# Mutating an antibody Fv against a MerR-type HTH protein

The target is an HTH merR-type domain-containing protein from Actinomycetota.

Target sequence: MVEVKVADGLTVGQVAEASGVAASAVRFYGQHGLISSVRTSGNQRRFGPDAACRVKVARVSQRIGLTVAEVAAVLAELPSDPTPADWGRVHDALVAEAEARIGDLRTQLQLLSSGELLCQL

Starting Fv, with the heavy chain (HC) and light chain (LC) each numbered sequentially: VH: QVQLVQSGAEVKKPGSSVKVSCKASGGTSTYYITHWVRQAPGQGLEWMGEIDTEYGETDYNQRFKGRVTITADESTSTAYMELSSLRSEDTAVYYCARPNEDTLGPVLDIWGQGTLVTVSS VL: DIVMTQTPLSLSVTPGQPASISCRSSQSLYDISGGALAHWYLQKPGQSPQLLIYEEYFRFSGVPDRFSGSGSGTDFTLKISRVEAEDVGVYYCMQDSSTPFTFGQGTKLEIK

All structures and outcomes here are computed predictions, not measurements.

## HC Y32D and HC N100M

Do HC Y32D and HC N100M leave binding intact?

No, they are predicted to impair it severely. HC Y32 only grazes target Q31, and HC N100 target F28, yet the variant cannot be placed reliably on the target. Such slight contacts do not explain the loss, though either residue might support the shape of its loop.

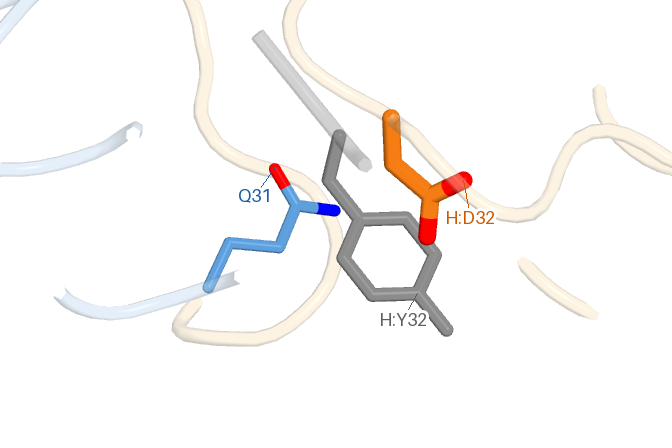
HC Y32D near target Q31, with the old side chain in gray, the new one in orange and the target in blue. Throughout, dashed lines are the polar contacts of just the one model drawn; the description keeps to bonds found in a majority of the models.

## HC E101R and LC S33Y

Is the effect of HC E101R and LC S33Y on affinity positive, negative or null?

About null in the prediction, so neither is kept. HC R101 trades a backbone hydrogen bond to target H32 for packing against Q31. The larger LC Y33 still meets target R59, V60 and R63, and also reaches S19, V21 and K56. However, the pose shifts, separating HC D52 from target R45 and HC P99 from target F28, so gains and losses may cancel.

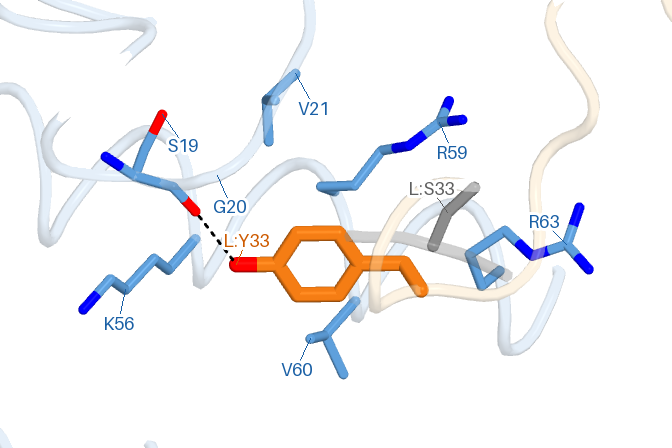
LC S33Y among target S19, V21, K56, R59, V60 and R63, with the old binder laid onto the new pose.

## LC I32H and LC G35D

Is binding worse or better with LC I32H and LC G35D?

Far worse, by prediction, with no dependable binding mode. LC I32 packs against target S19, A52 and K56, a spot that may suit a polar ring poorly. LC G35 barely reaches target R63, but replacing a flexible glycine could strain the loop.

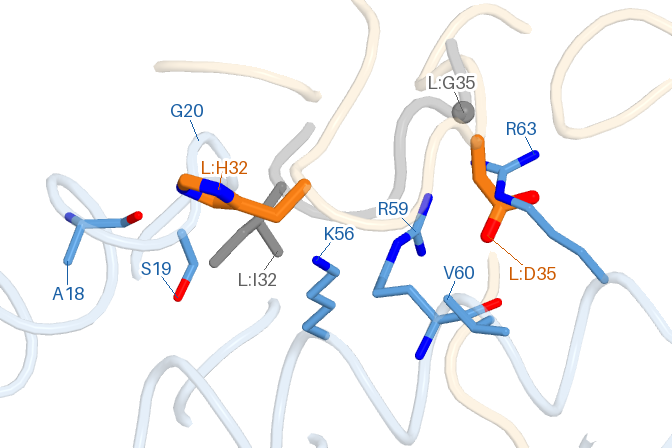
LC I32H and LC G35D laid onto the earlier pose, near target S19, K56 and R63.

## LC I32V and LC T99N

How does the variant with LC I32V and LC T99N compare with the working design?

It is predicted to bind better, and both mutations are carried forward. The smaller LC V32 gives up target A52 but keeps its backbone hydrogen bond to S19 and its packing against S19 and K56. LC N99 brushes target A22, A23, S24 and R27, where threonine had no steady contact. Elsewhere, HC E101 engages target H32 more closely, while LC F101 leaves target A22. Either mutation could be responsible.

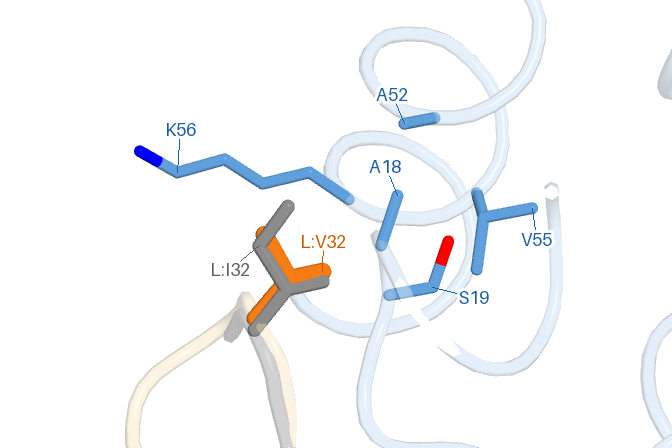
LC I32V beside target S19, A52 and K56.

## HC D52Q and LC F58Y

Do HC D52Q and LC F58Y strengthen binding?

No, predicted binding is much weaker, and no convincing complex forms. HC D52 lies against target R27 and forms a salt bridge with R45, which neutral glutamine cannot reproduce. That is a plausible cause, although adding a hydroxyl to LC F58, next to target R63, may also matter.

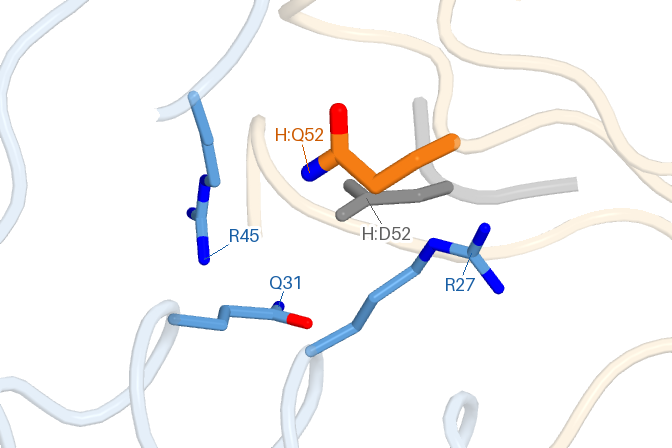
HC D52Q with target R27, Q31 and R45.

## HC Y55I and LC E55Q

How does binding shift, if at all, with HC Y55I and LC E55Q?

It shifts downward in the prediction. HC I55 preserves the tyrosine's packing against target R39 and R45 and adds a backbone hydrogen bond to N43. LC Q55, however, only skims target R59 and R63, where glutamate made salt bridges, and LC V32 loses its hydrogen bond to target S19. The missing charge may outweigh gains elsewhere, such as a salt bridge from HC E54 to target R45.

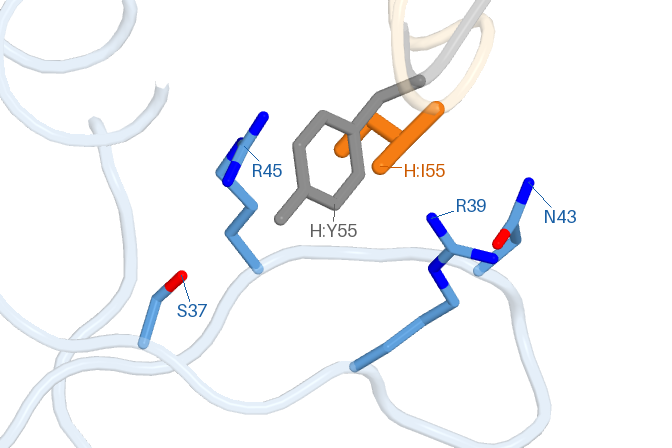
HC Y55I with target S37, R39, N43 and R45.

## HC Y32F and HC I33L

Is binding preserved with HC Y32F and HC I33L?

Yes, and it is predicted to improve, so both join the working design. HC F32 grazes target Q31 as tyrosine did, and HC L33 rests against target R27 and F28 as isoleucine did. HC E54 gains a backbone hydrogen bond to target R39, while HC E101 loses a hydrogen bond to target H32. These contacts do not clearly explain the gain; a subtly better hydrophobic fit is one possibility.

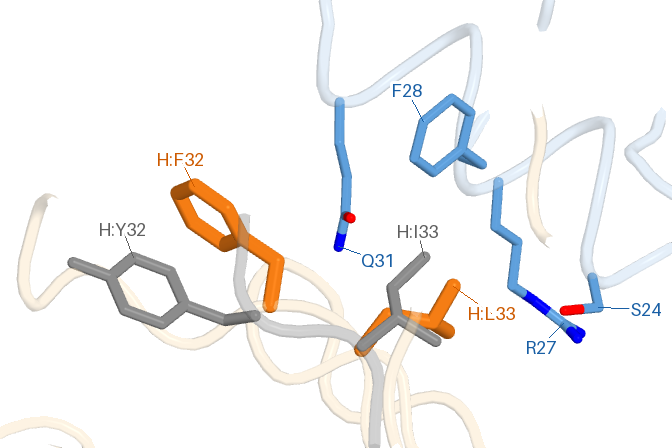
HC I33L and HC Y32F near target S24, R27, F28 and Q31.

## HC Y55L, HC T58D, LC A36D and LC E55D

What effect do HC Y55L, HC T58D, LC A36D and LC E55D have on affinity?

A strongly negative predicted effect, with no trustworthy pose. HC Y55 had hydrogen-bonded to target S37 and packed against R39 and R45, while LC E55 paired with target R59 and R63, which a shorter aspartate may not reach. HC T58 and LC A36 sat at the edge of target R27 and R63, respectively. Simply adding acids near arginines does not appear to be enough.

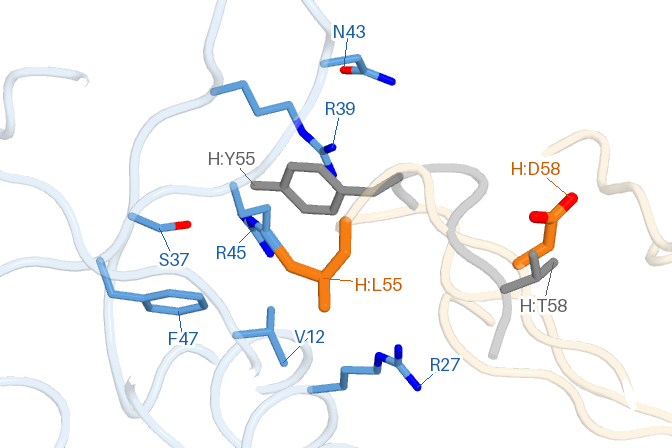
HC Y55L and HC T58D near target R27, S37, R39 and R45.

## HC Y55Q, HC L104N, LC F58D and LC S97L

Is binding better or worse with HC Y55Q, HC L104N, LC F58D and LC S97L?

Much worse, as modelled, and the binder's position becomes uncertain. The variant removes the rings that HC Y55 lays against target R39 and R45 and that LC F58 lays against target R63. It also alters HC L104 and LC S97, which make backbone hydrogen bonds with target Q62 and A22, respectively. With so many sites disturbed, no single cause can be identified.

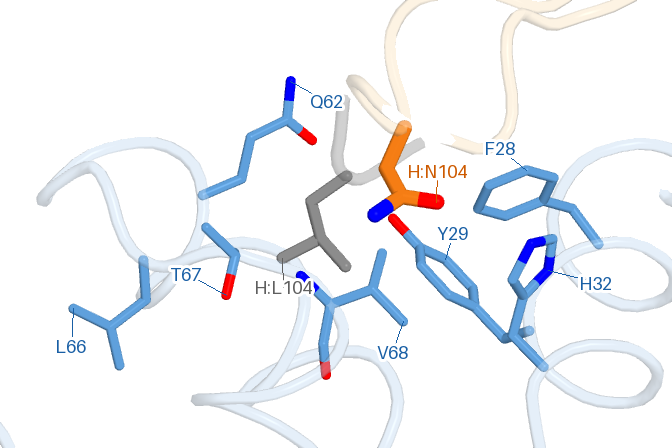
HC L104N laid onto the earlier pose, near target Y29, H32, Q62, T67 and V68.

## HC P106A and LC Y57S

How does the variant with HC P106A and LC Y57S measure up to the working design?

It falls far short in predicted affinity and has no reliable placement. HC P106 packs against target A25 and F28, so alanine may sacrifice both nonpolar contact and loop rigidity. LC Y57 touches target R63 only lightly, but losing its ring could contribute.

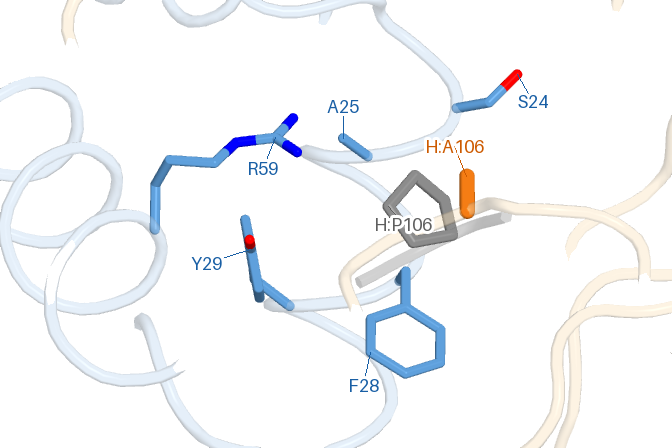
HC P106A beside target A25, F28 and Y29.

## HC Y55V and LC A36Q

Do HC Y55V and LC A36Q tighten binding?

No, it is expected to weaken. HC V55 still packs against target R39 and R45 but lacks the tyrosine's hydrogen bond to S37. LC Q36, like alanine, scarcely meets target R63. New contacts elsewhere, including HC F32 against target H32, do not compensate, suggesting that the tyrosine's size or hydroxyl is useful.

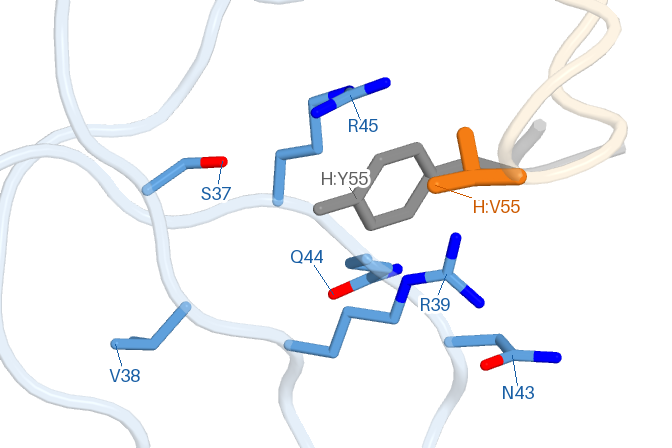
HC Y55V with target S37, R39 and R45.

## HC G105R and LC D96F

Which way, if either, does binding move with HC G105R and LC D96F?

Sharply downward, according to the prediction. HC G105 lies close to target F28, R59 and Q62, and arginine brings bulk and positive charge there while only brushing F28 and Q62. LC F96 gains packing against target S24, where aspartate merely grazed A22, but LC V32 loses its hold on target S19. Crowding or repulsion near target R59 may be to blame.

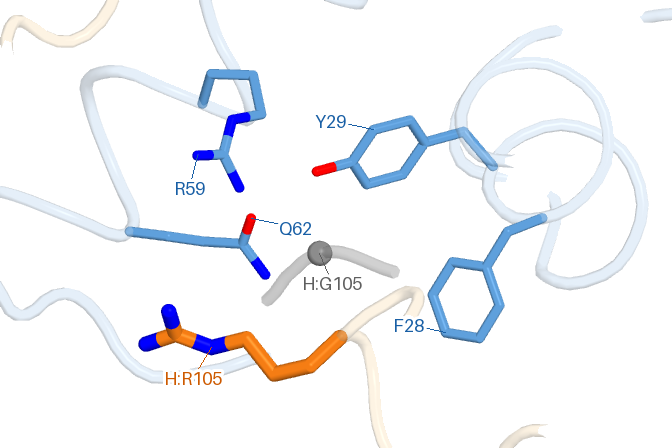
HC G105R near target F28, Y29, R59 and Q62.

## HC E50T and HC P106E

Does binding hold up with HC E50T and HC P106E?

No, it is predicted to suffer badly, and no credible pose emerges. HC E50 hydrogen-bonds to target S24 and forms a salt bridge with R27; threonine has neither its reach nor its charge. HC P106E puts a charge against the nonpolar target A25 and F28. Both changes look chemically unfavorable.

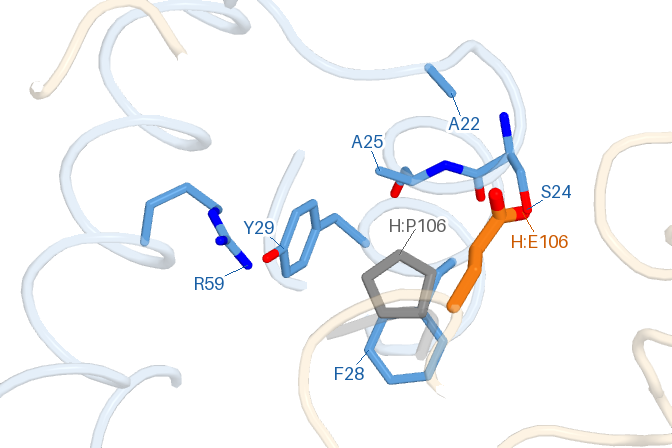
HC P106E laid onto the earlier pose, near target S24, A25 and F28.

## HC T103S, HC G105A, LC F58N and LC S98K

Is the effect of HC T103S, HC G105A, LC F58N and LC S98K positive, negative or null?

Positive for predicted affinity, and all four enter the working design. HC S103 makes a backbone hydrogen bond to target H32, where threonine only skimmed V68, and HC A105 turns a glancing contact with target Q62 into packing. Between them, HC L104 moves its backbone hydrogen bond from target Q62 to Y29 and gains contact with T67.

LC N58 gives up packing against target R63, and LC K98 remains at the fringe of target A22. A better-seated HC CDR3 loop seems the likeliest explanation, although no mutation is tested alone.

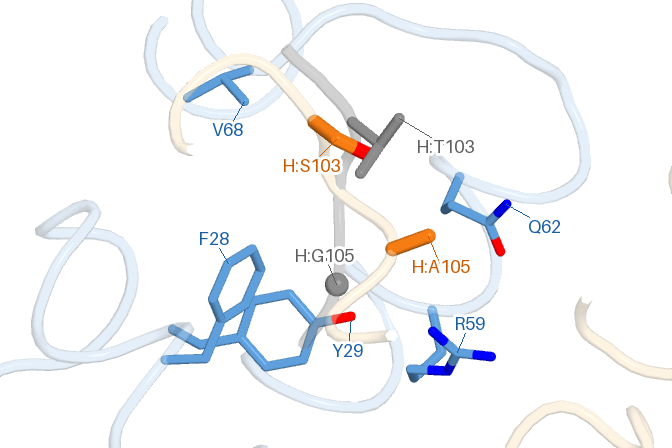
HC G105A and HC T103S near target F28, Y29, Q62 and V68.

## HC P99L and HC P106M

Is binding worse or better with HC P99L and HC P106M?

Far worse in the prediction. HC L99 loses the proline's packing against target F28 and barely reaches S24. HC M106 still meets target A25 and F28, but HC L33 also slips off target F28. The prolines may hold the loop in a shape that lets several side chains gather around this ring.

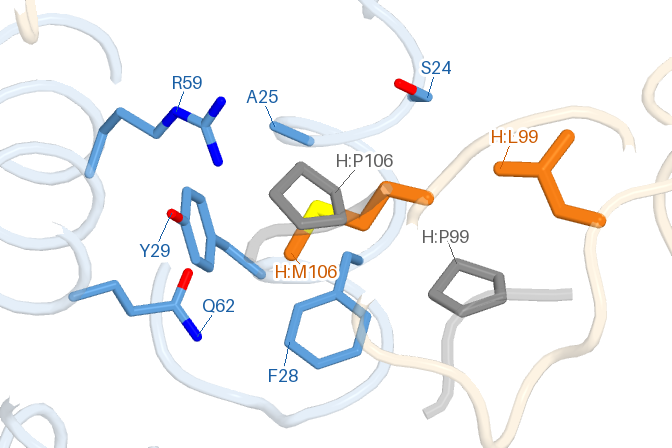
HC P106M and HC P99L with target S24, A25 and F28.

## HC E50A, HC E54Y, LC L37W and LC E55D

Where does the variant with HC E50A, HC E54Y, LC L37W and LC E55D stand against the working design?

Far below it in predicted affinity, with no well-defined complex. The variant removes the HC E50 charge that pairs with target R27 and shortens LC E55, which pairs with target R59. It also adds bulky rings where HC E54 grazes target Q31 and LC L37 grazes target G20, V21 and R59. Lost charge pairing and crowding are both possible causes.

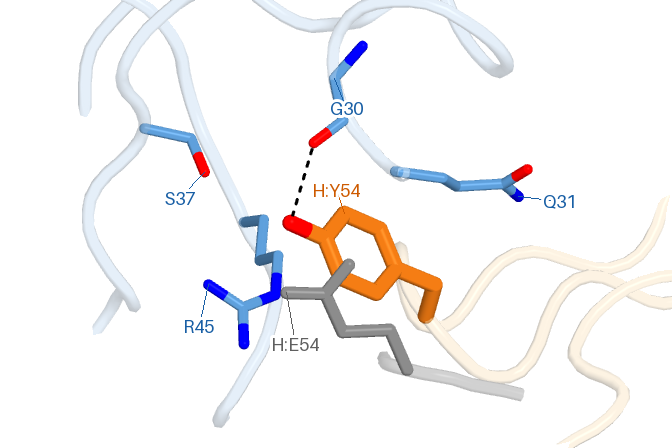
HC E54Y near target G30, Q31, S37 and R45.

## HC S29I, HC E50D, LC D31S and LC S33P

Do HC S29I, HC E50D, LC D31S and LC S33P strengthen binding?

No, computed binding is much weaker. HC position 29 has no steady contact before or after. HC D50 keeps the salt bridge to target R27 but loses packing against S24. LC S31 replaces a salt bridge to target R59 with hydrogen bonds to R59 and G20, and LC P33 leaves target R63 while reaching K56. HC S103 and HC L104 also lose contacts with target H32 and T67, respectively, so the disturbance appears to spread.

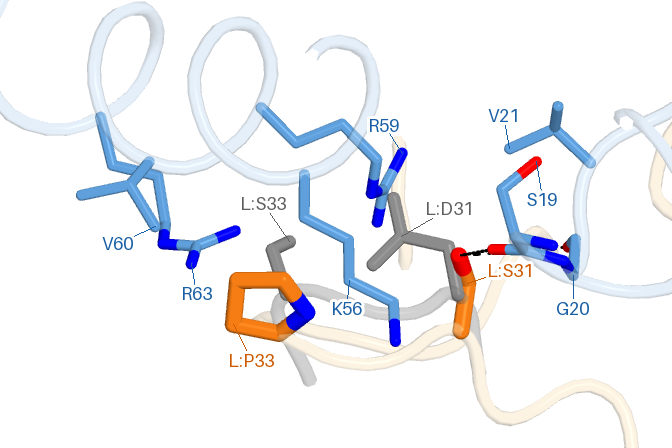
LC S33P and LC D31S near target G20, K56, R59, V60 and R63.

## The final design and what the target wants

The best design carries HC Y32F, I33L, T103S and G105A with LC I32V, F58N, S98K and T99N. It is predicted to bind far better than the starting Fv, with moderate confidence in the modelled interface.

Final sequence: VH: QVQLVQSGAEVKKPGSSVKVSCKASGGTSTYFLTHWVRQAPGQGLEWMGEIDTEYGETDYNQRFKGRVTITADESTSTAYMELSSLRSEDTAVYYCARPNEDSLAPVLDIWGQGTLVTVSS VL: DIVMTQTPLSLSVTPGQPASISCRSSQSLYDVSGGALAHWYLQKPGQSPQLLIYEEYNRFSGVPDRFSGSGSGTDFTLKISRVEAEDVGVYYCMQDSKNPFTFGQGTKLEIK

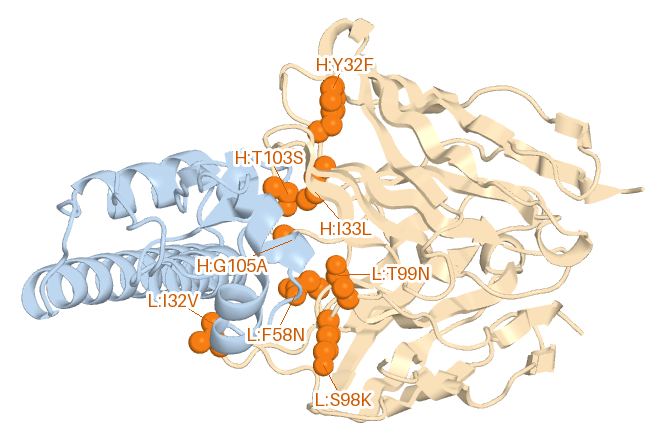
The final complex, with the target in pale blue, the binder in pale orange and side chains that differ from the start as orange spheres.

The predictions favor well-placed acids facing the target's arginines. HC E50, D52, E57 and D59 gather around target R27 and R45, while LC D31 and E55 pair with target R59. Glutamate appears preferable to aspartate at HC 50 and LC 55. Tyrosine is favored at HC 55, beside target R39 and R45.

Around target F28, they favor the nonpolar side chains of HC L33, P99 and P106. Small residues at HC 103 and 105 flank HC L104, which lies against target S61, Q62, T67, V68 and V71. A compact hydrophobic LC V32 suits the spot beside target K56, while LC S33 and Y57 meet target R63 and the LC S97 backbone pairs with target A22.

The predictions argue against neutralizing the paired acids, adding acids indiscriminately, replacing the HC CDR3 prolines, or putting bulk or charge at HC 105 and 106. Because every variant combines mutations, these preferences are inferences about individual positions.